Mutations in a nanobody against a DUF4286 domain-containing protein

The target is a DUF4286 domain-containing protein from Bacteroidota, or possibly one domain of it: MSKILYNVTVKIDHDVHEDWLRWMRRVHIPAIMETGMFIEHRISRLLGTDESDGFTYSIQYLSPNMTTYQLYQEKHAYLLQKDHQDRYKGKFVAFRTLMKVL

The starting nanobody, numbered sequentially like the target, is: EVQLVESGGGLVQPGGSLRLSCAASGFEFDYYAMSWVRQAPGKGLEWVATILSTGSALDYVDSVKGRFTISRDNAKKSLYLQMNSLRAEDTAVYYCAKGPARANFGGYRGQGTLVTVSS

Folding the sequences together gives this model.
């Protein structure tokens, strides 16, 4: 079965950026990995984007297959996304892309 | 050093109420979701409830929905569990846990507080 790459692109406002990155790396990404639904992760800063009002990051999570990714969405995604949303409400925009690894 | 100290357990009759507390120290309490987990005699750990870092959203195991309320006070670094309409099957040691604890009980929890529901 093909692995699934779940990508979350986040543009985060300058005034919360350092706190957000610290929280993402110490708390949020580990909590997502602890669900057991992803085998790898990577966080990267996007280059060549307009940074006048924030910085843009890609956080990628590798799931072993579509079924496991769908279980993550069913059982875990709402609460984890809500945690991020409520903590940084009004300070970010996010875009999600789901990709099949060839 | 991470410390979690549970309190408020005791003996209560079926239908009764108890309020559990957890005092947290040694970490950035307001960064983390917090959970209650429990262990009934002779059984494994069971996740009971989770509250998000801001307190804005919660989740419960189905068997306690409508009866238990998780809450937190980030200024006091404290976590609470109000338990109403207690049943014999709620008898357990209750633990406060750092993190959402649904699949991995956060790796750290306190000593626990015993709740006994008996006639």
């Amino acid at each position: 079965m093909s692995k699934i790459l779940y990508n979350v692109t986040v543009k985060i406002d300058h005034d919360v950026h350092e706190d957000w990155l610290r929280w993402m790396r110490r708390v949020h990404i580990p909590a997502i990995m602890e669900t057991g639904m992803f085998i790898e992760h990577r966080i990267s800063r996007l280059l060549g984007t307009d940074e006048s009002d924030g910085f843009t990051y890609s956080i990628q999570y590798l799931s072993p297959n579509m079924t496991t990714y769908q279980l993550y969405q069913e059982k875990h995604a709402y609460l984890l996304q809500k945690d991020h949303q409520d903590r940084y409400k009004g300070k970010f925009v996010a875009f999600r892309t789901l990709m099949k690894v060839l | 050093e991470v410390q979690l100290v549970e309190s408020g357990g005791g003996l209560v009759q079926p239908g009764g109420s108890l309020r559990l507390s957890c005092a947290a120290s040694g970490f950035e309490f307001d960064y983390y979701a917090m959970s209650w987990v429990r262990q009934a005699p002779g059984k494994g750990l069971e996740w009971v409830a989770t509250i998000l870092s801001t307190g804005s959203a919660l989740d419960y195991v189905d068997s306690v929905k409508g009866r238990f309320t998780i809450s937190r006070d980030n200024a006091k670094k404290s976590l609470y569990l109000q338990m109403n309409s207690l049943r014999a099957e709620d008898t357990a040691v209750y633990y406060c846990a750092k993190g959402p604890a649904r699949a991995n009980f956060g790796g750290y929890r306190g000593q626990g507080t015993l709740v006994t529901v008996s006639s």

All structures and binding effects described here are computed, not measured.

Candidate 1. For Leu52Pro, predicted binding is far lower than for the starting design, which remains the running best. Leu52, in the binder's CDR2 loop, rests against the target's helical residues Leu79, Lys82 and Asp83. The proline variant has no reliable modelled placement, perhaps because proline's ring restricts the backbone and distorts the loop.

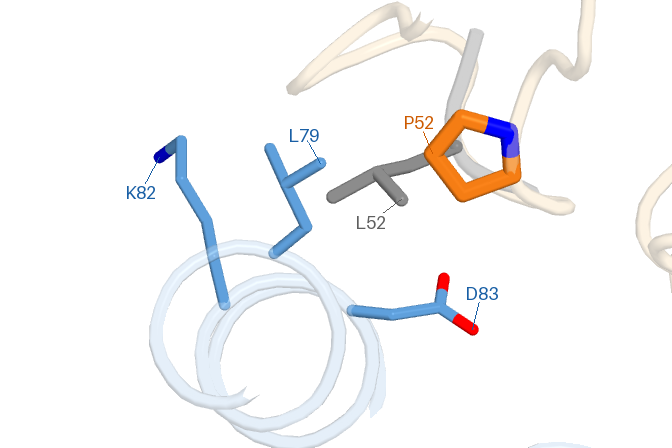
Leu52Pro is shown with the old side chain in gray, the new one in orange, and target Leu79, Lys82 and Asp83 in blue. In every panel, a dashed line is a polar contact in that particular model; the discussion ignores those that don't recur across predictions.

Candidate 2. Leu52Arg is expected to strongly disfavor complex formation and is dropped. Arginine could in principle pair with target Asp83, but no convincing complex emerges. A long, charged side chain may fit poorly where leucine meets the target's nonpolar Leu79 and positive Lys82.

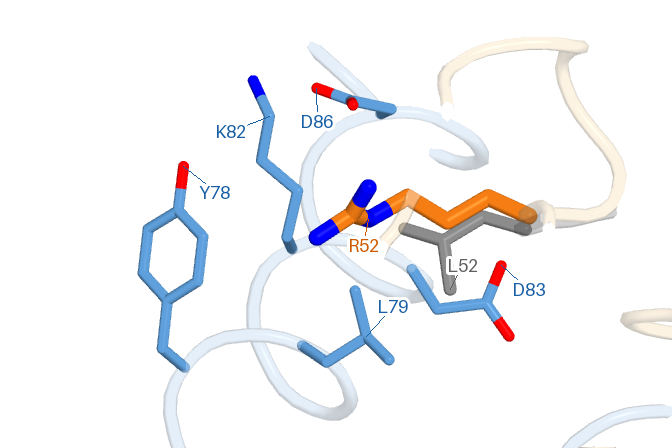
Leu52Arg is overlaid on the earlier design's pose, near target Leu79, Lys82 and Asp83.

Candidate 3. Thr54Trp, compared with the running best, is predicted to reduce affinity greatly. The binder's CDR2 threonine lies against target Arg87, whereas the tryptophan variant cannot be placed with confidence. The large indole ring may need more room than this spot offers.

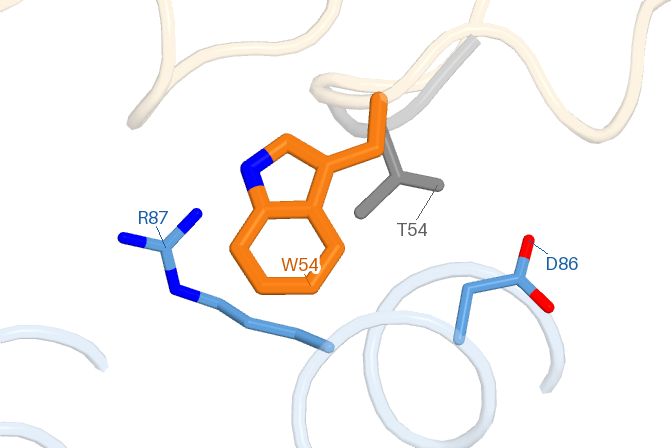
Thr54Trp is shown with target Asp86 and Arg87.

Candidate 4. Against the running best, Ser56Arg is computed to be far worse. Ser56 in CDR2 touches target Asp86 and hydrogen-bonds to it. Arginine looks like a natural partner for that acid, yet the binding arrangement becomes uncertain. In this sequence context, opposite charge apparently cannot replace the serine contact.

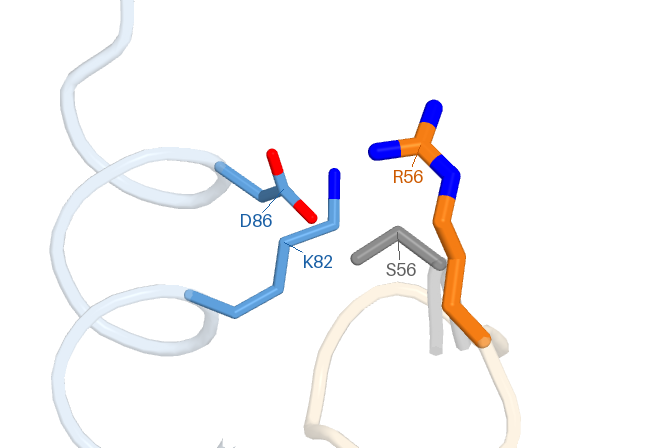
Ser56Arg is overlaid on the earlier design's pose, near target Lys82 and Asp86.

Candidate 5. For Ser56Tyr, modelled binding is far lower. Tyrosine keeps a hydroxyl but holds it much farther from the backbone, so it may be unable to reproduce serine's hydrogen bond to target Asp86. There is no dependable structure against which to check this idea.

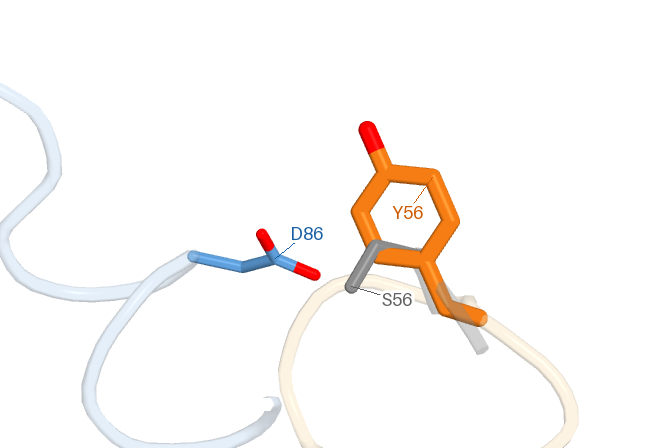
Ser56Tyr is overlaid on the earlier design's pose, beside target Asp86.

Candidate 6. Ser53Thr is predicted to disfavor complex formation. Both residues at this CDR2 position hold target Asp83 through backbone and side-chain hydrogen bonds, so the contacts do not explain the decline. Threonine's extra methyl group might strain a closely fitted turn.

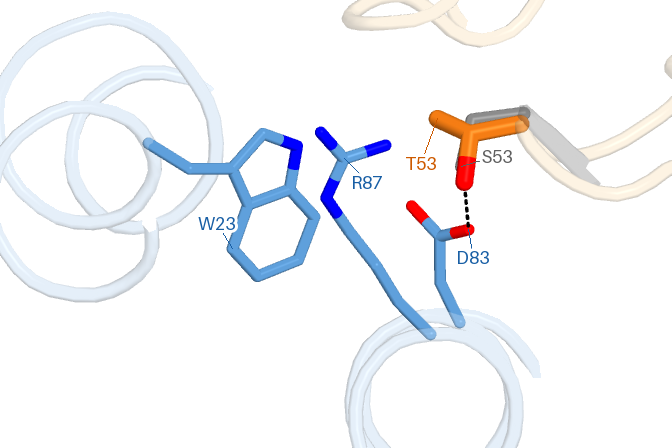
Ser53Thr is shown with target Trp23, Asp83 and Arg87.

Candidate 7. Ser56Lys is computed to be far worse than the running best, which is still the starting design. As with arginine in candidate 4, a long positive side chain replaces the serine bonded to target Asp86, and the nanobody finds no well-defined position on the target.

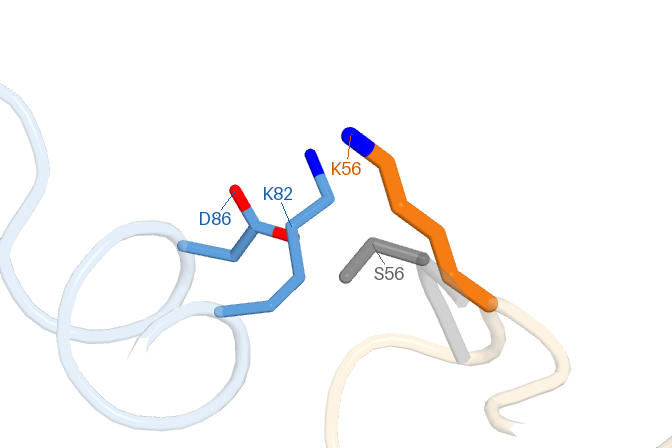
Ser56Lys is overlaid on the earlier design's pose, near target Lys82 and Asp86.

Candidate 8. Leu58Ser is predicted to enhance affinity and is carried forward. Neither residue at this CDR2 position makes lasting contact with the target. Over in CDR1, however, binder Glu28 gains a salt bridge to target Arg22, adding to its pairing with Arg26. The benefit seems indirect, possibly arising from a shift in how the nanobody sits.

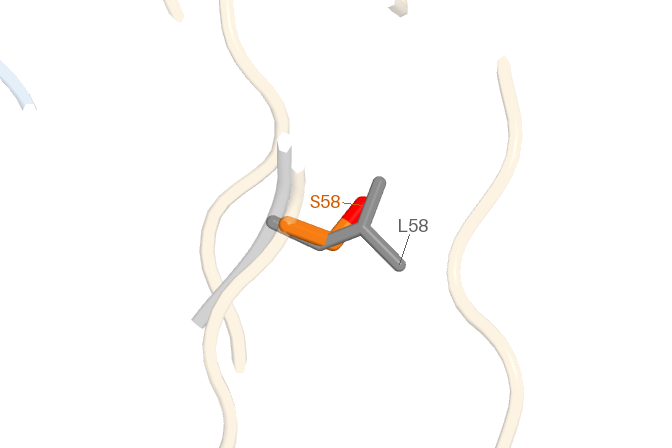
Leu58Ser is shown with no target residue close enough to draw.

Candidate 9. For Leu52Gly, predicted binding is far higher, and the mutation joins Leu58Ser in the running best. Glycine gives up leucine's packing against target Leu79, Lys82 and Asp83, only grazing Leu79 and Asp83. In exchange, binder Thr50 meets target Leu79, binder Ser53 hydrogen-bonds to target Arg87, and Arg102 in CDR3 hydrogen-bonds to the backbone of target Lys75. Removing the side chain, or freeing the backbone, plausibly lets the surrounding loops settle onto the helical surface.

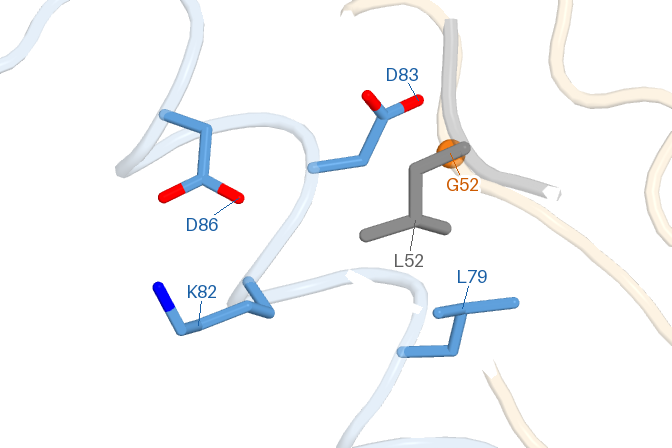
Leu52Gly is shown with target Leu79, Lys82, Asp83 and Asp86.

Candidate 10. Gly52Tyr is expected to disfavor complex formation, so glycine stays. Tyrosine presses against target Leu79 and Asp83, and binder Asp59 also reaches Leu79. Meanwhile, binder Thr50 and Pro100 lose their packing with target Leu79 and Ala31, respectively, and binder Ser53 loses its bond to target Arg87. More contact at one position appears to cost a better fit elsewhere.

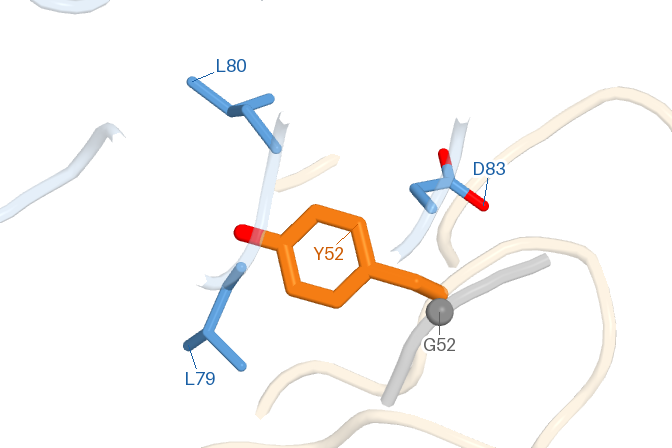
Gly52Tyr is shown with target Leu79, Leu80 and Asp83.

Candidate 11. Ala57Ser is computed to be about equivalent to the running best and is not kept. This CDR2 residue stays against target Lys82 and gains a hydrogen bond to target Asp86. Binder Ser56, however, loses its own bond to Asp86 and simply rests against it, so the changes probably cancel.

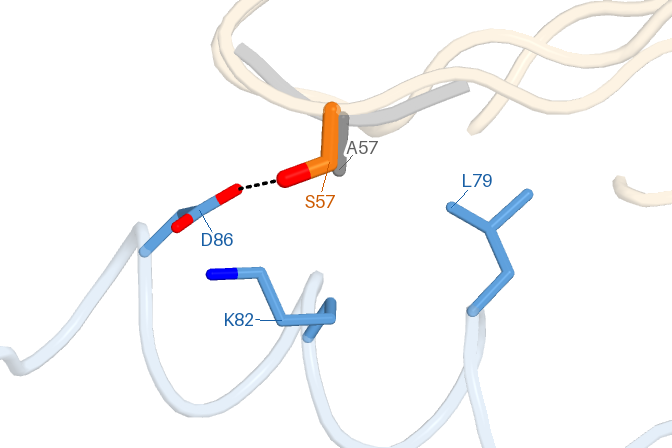
Ala57Ser is shown with target Leu79, Lys82 and Asp86.

Candidate 12. Ser53Arg with Ser56Arg, compared with the running best, is predicted to reduce affinity greatly. The pair replaces serines that hydrogen-bond to target Asp83, Arg87 and Asp86, and no trustworthy complex results. Disruption of that network is a reasonable explanation, though the effects of the two mutations cannot be separated.

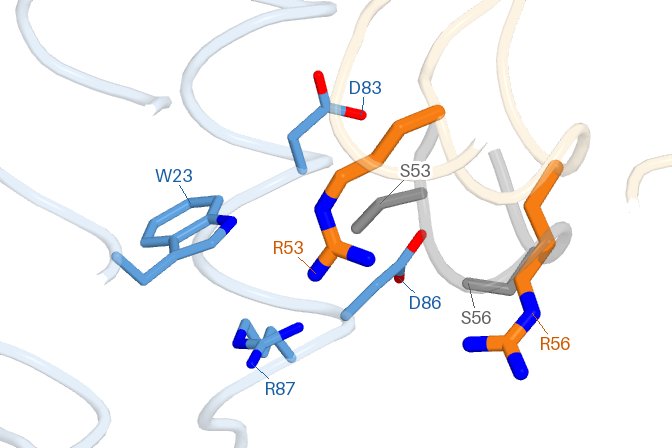
Ser53Arg and Ser56Arg are shown with target Trp23, Asp83, Asp86 and Arg87.

Candidate 13. For Thr50Asn, modelled binding is lower. This CDR2 position still touches target Leu79, but asparagine's polar amide may suit leucine less well than threonine's methyl group does. In CDR3, Asn104 gains a hydrogen bond to the backbone of target Glu34, while binder Ala103 loses contact with target Thr35.

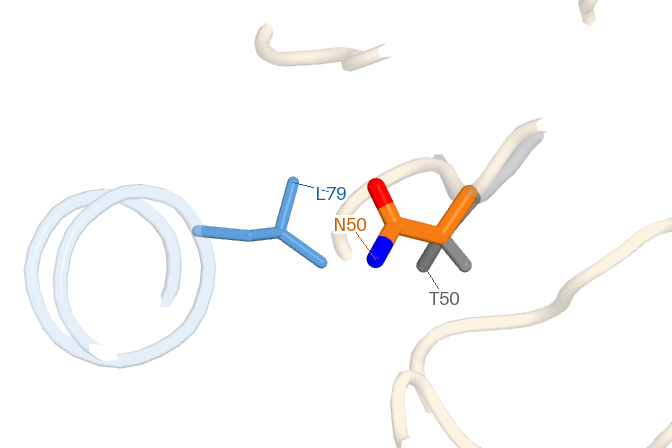
Thr50Asn is shown with target Leu79.

Candidate 14. Arg102Glu is predicted to disfavor complex formation. Binder Arg102 lies along target Lys75 and His76 and hydrogen-bonds to the Lys75 backbone. Glutamate might seem a better neighbor for lysine, but it scarcely reaches Lys75. Arginine's length and hydrogen-bond donors apparently outweigh the drawback of like charges.

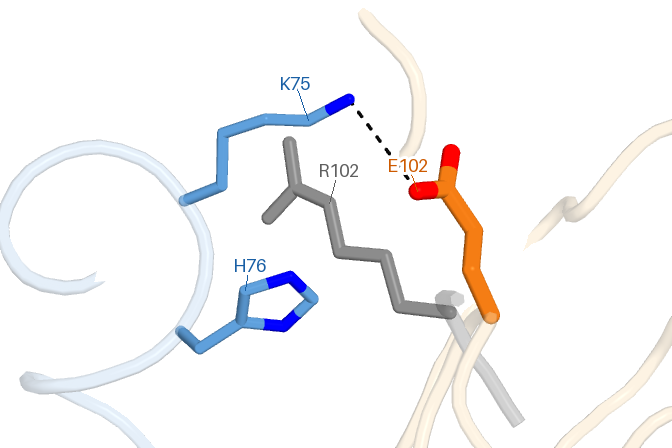
Arg102Glu is shown with target Lys75 and His76.

Candidate 15. Asp59Ser is computed to be worse than the running best. The binder's CDR2 aspartate has no persistent target contact, and serine only brushes target Leu79. The contacts leave this result unexplained.

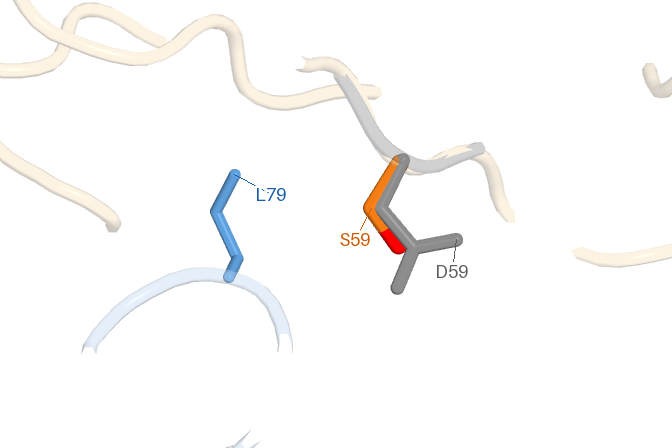
Asp59Ser is shown with target Leu79.

Candidate 16. Arg102Gln is predicted to reduce affinity. Glutamine loses arginine's hydrogen bond and packing at target Lys75, keeping only a faint touch on His76, and binder Ala103 parts from target Thr35. Since neutral and acidic replacements both fall short, arginine's reach probably matters here.

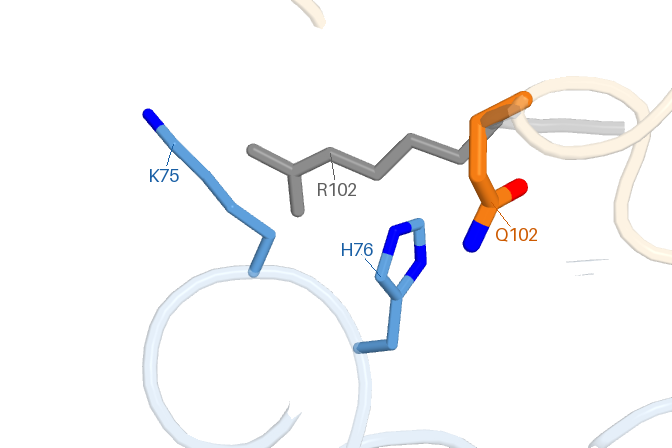
Arg102Gln is shown with target Lys75 and His76.

Candidate 17. For Ala57Met, predicted binding is lower. Methionine keeps alanine's contact with target Lys82 and extends to Leu79. Yet binder Ser53 loses its hydrogen bond to target Arg87, and binder Arg102 no longer lies against target Lys75. Given that the small serine is tolerated here, the added bulk may push the loops out of position.

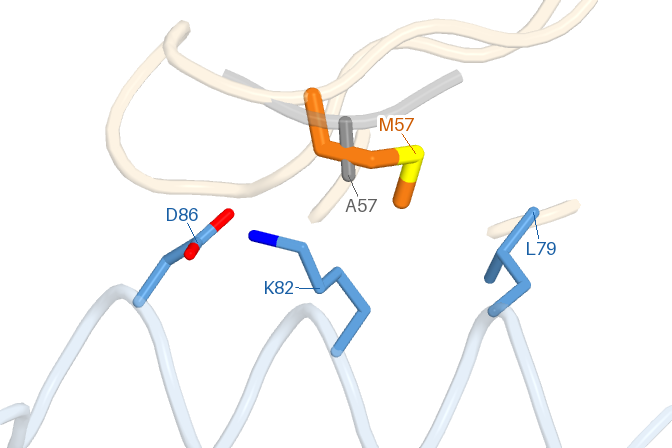
Ala57Met is shown with target Leu79, Lys82 and Asp86.

Candidate 18. Ser56Arg with Phe105Pro is expected to favor complex formation, and both enter the running best. Arg56 lies against target Asp86 and hydrogen-bonds to its backbone, replacing serine's bond to the side chain. Position 105 in CDR3 has no stable target contact before or after, although proline could stiffen the loop. Neither mutation can take the credit alone. The contrast with candidates 4 and 12 suggests that Arg56 depends on its surroundings, which here combine Gly52, Ser53, Ser58 and Pro105.

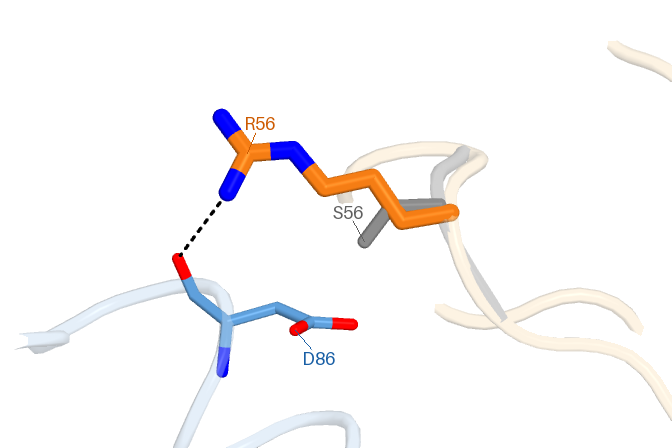
Ser56Arg is shown with target Asp86.

Candidate 19. Gly52Leu is computed to be far worse than the running best and is dropped. Leucine regains its packing against target Leu79, Lys82 and Asp83, but hydrogen bonds disappear from binder Ser53, Arg56 and Arg102 to target Arg87, Asp86 and Lys75, respectively. This mirrors candidate 9 and supports the idea that leucine keeps other residues from their partners.

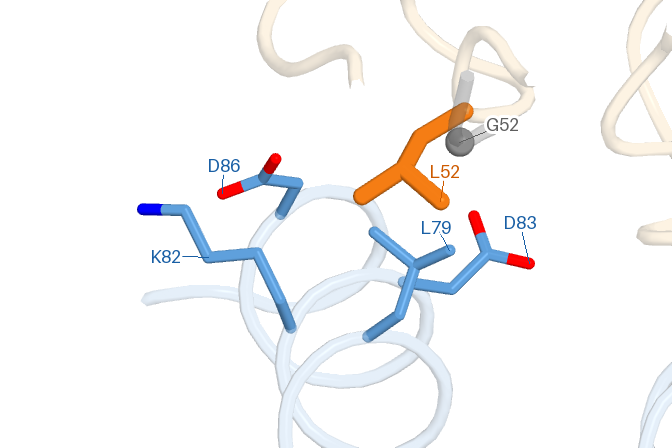
Gly52Leu is shown with target Leu79, Lys82, Asp83 and Asp86.

The best design overall carries Leu52Gly, Ser56Arg, Leu58Ser and Phe105Pro. Its interface is modelled with confidence, and it is predicted to bind far better than the start.

Its sequence is: EVQLVESGGGLVQPGGSLRLSCAASGFEFDYYAMSWVRQAPGKGLEWVATIGSTGRASDYVDSVKGRFTISRDNAKKSLYLQMNSLRAEDTAVYYCAKGPARANPGGYRGQGTLVTVSS

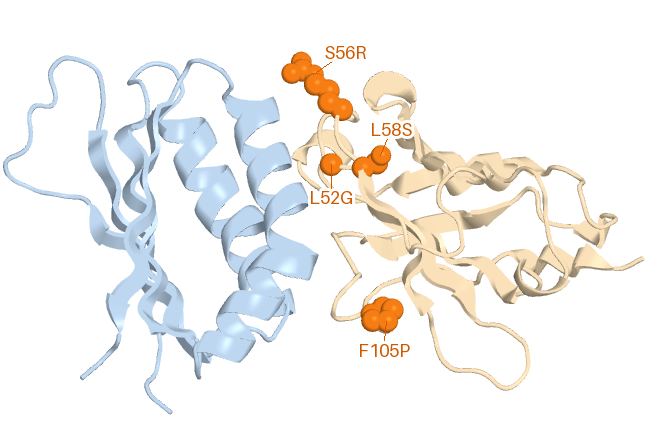
The whole final complex shows the target in pale blue, the binder in pale orange, and side chains that differ from the start as orange spheres.

The predictions favor a CDR2 that fits closely against the target's helical surface from Leu79 to Arg87. On the binder, that means glycine at 52, threonine at 50 against target Leu79, and serine at 53 to hydrogen-bond with target Asp83 and Arg87. Compact residues suit positions 54 and 57. Position 56 engages target Asp86 through serine or, alongside the other retained mutations, arginine. Binder Ser58 and Asp59 are favored without lasting contacts of their own.

In CDR3, the predictions favor a long hydrogen-bond donor, Arg102, reaching the backbone of target Lys75, while binder Pro100 and Ala103 rest on target Ala31 and Thr35. CDR1 is not varied, but it supplies much of the modelled interface: Glu28 pairs with target Arg22 and Arg26, Asp30 makes a backbone hydrogen bond with target Arg87, and Tyr32 meets target Val27. Binder Tyr31 hydrogen-bonds to target Asp19, Arg22 and Trp23 while nestling against Trp23, Val27 and Arg87.

The predictions argue against proline or large side chains at binder position 52, bulk at 54 or 57, and choosing a residue for opposite charge alone. They favor side chains that let the rest of the interface keep its contacts.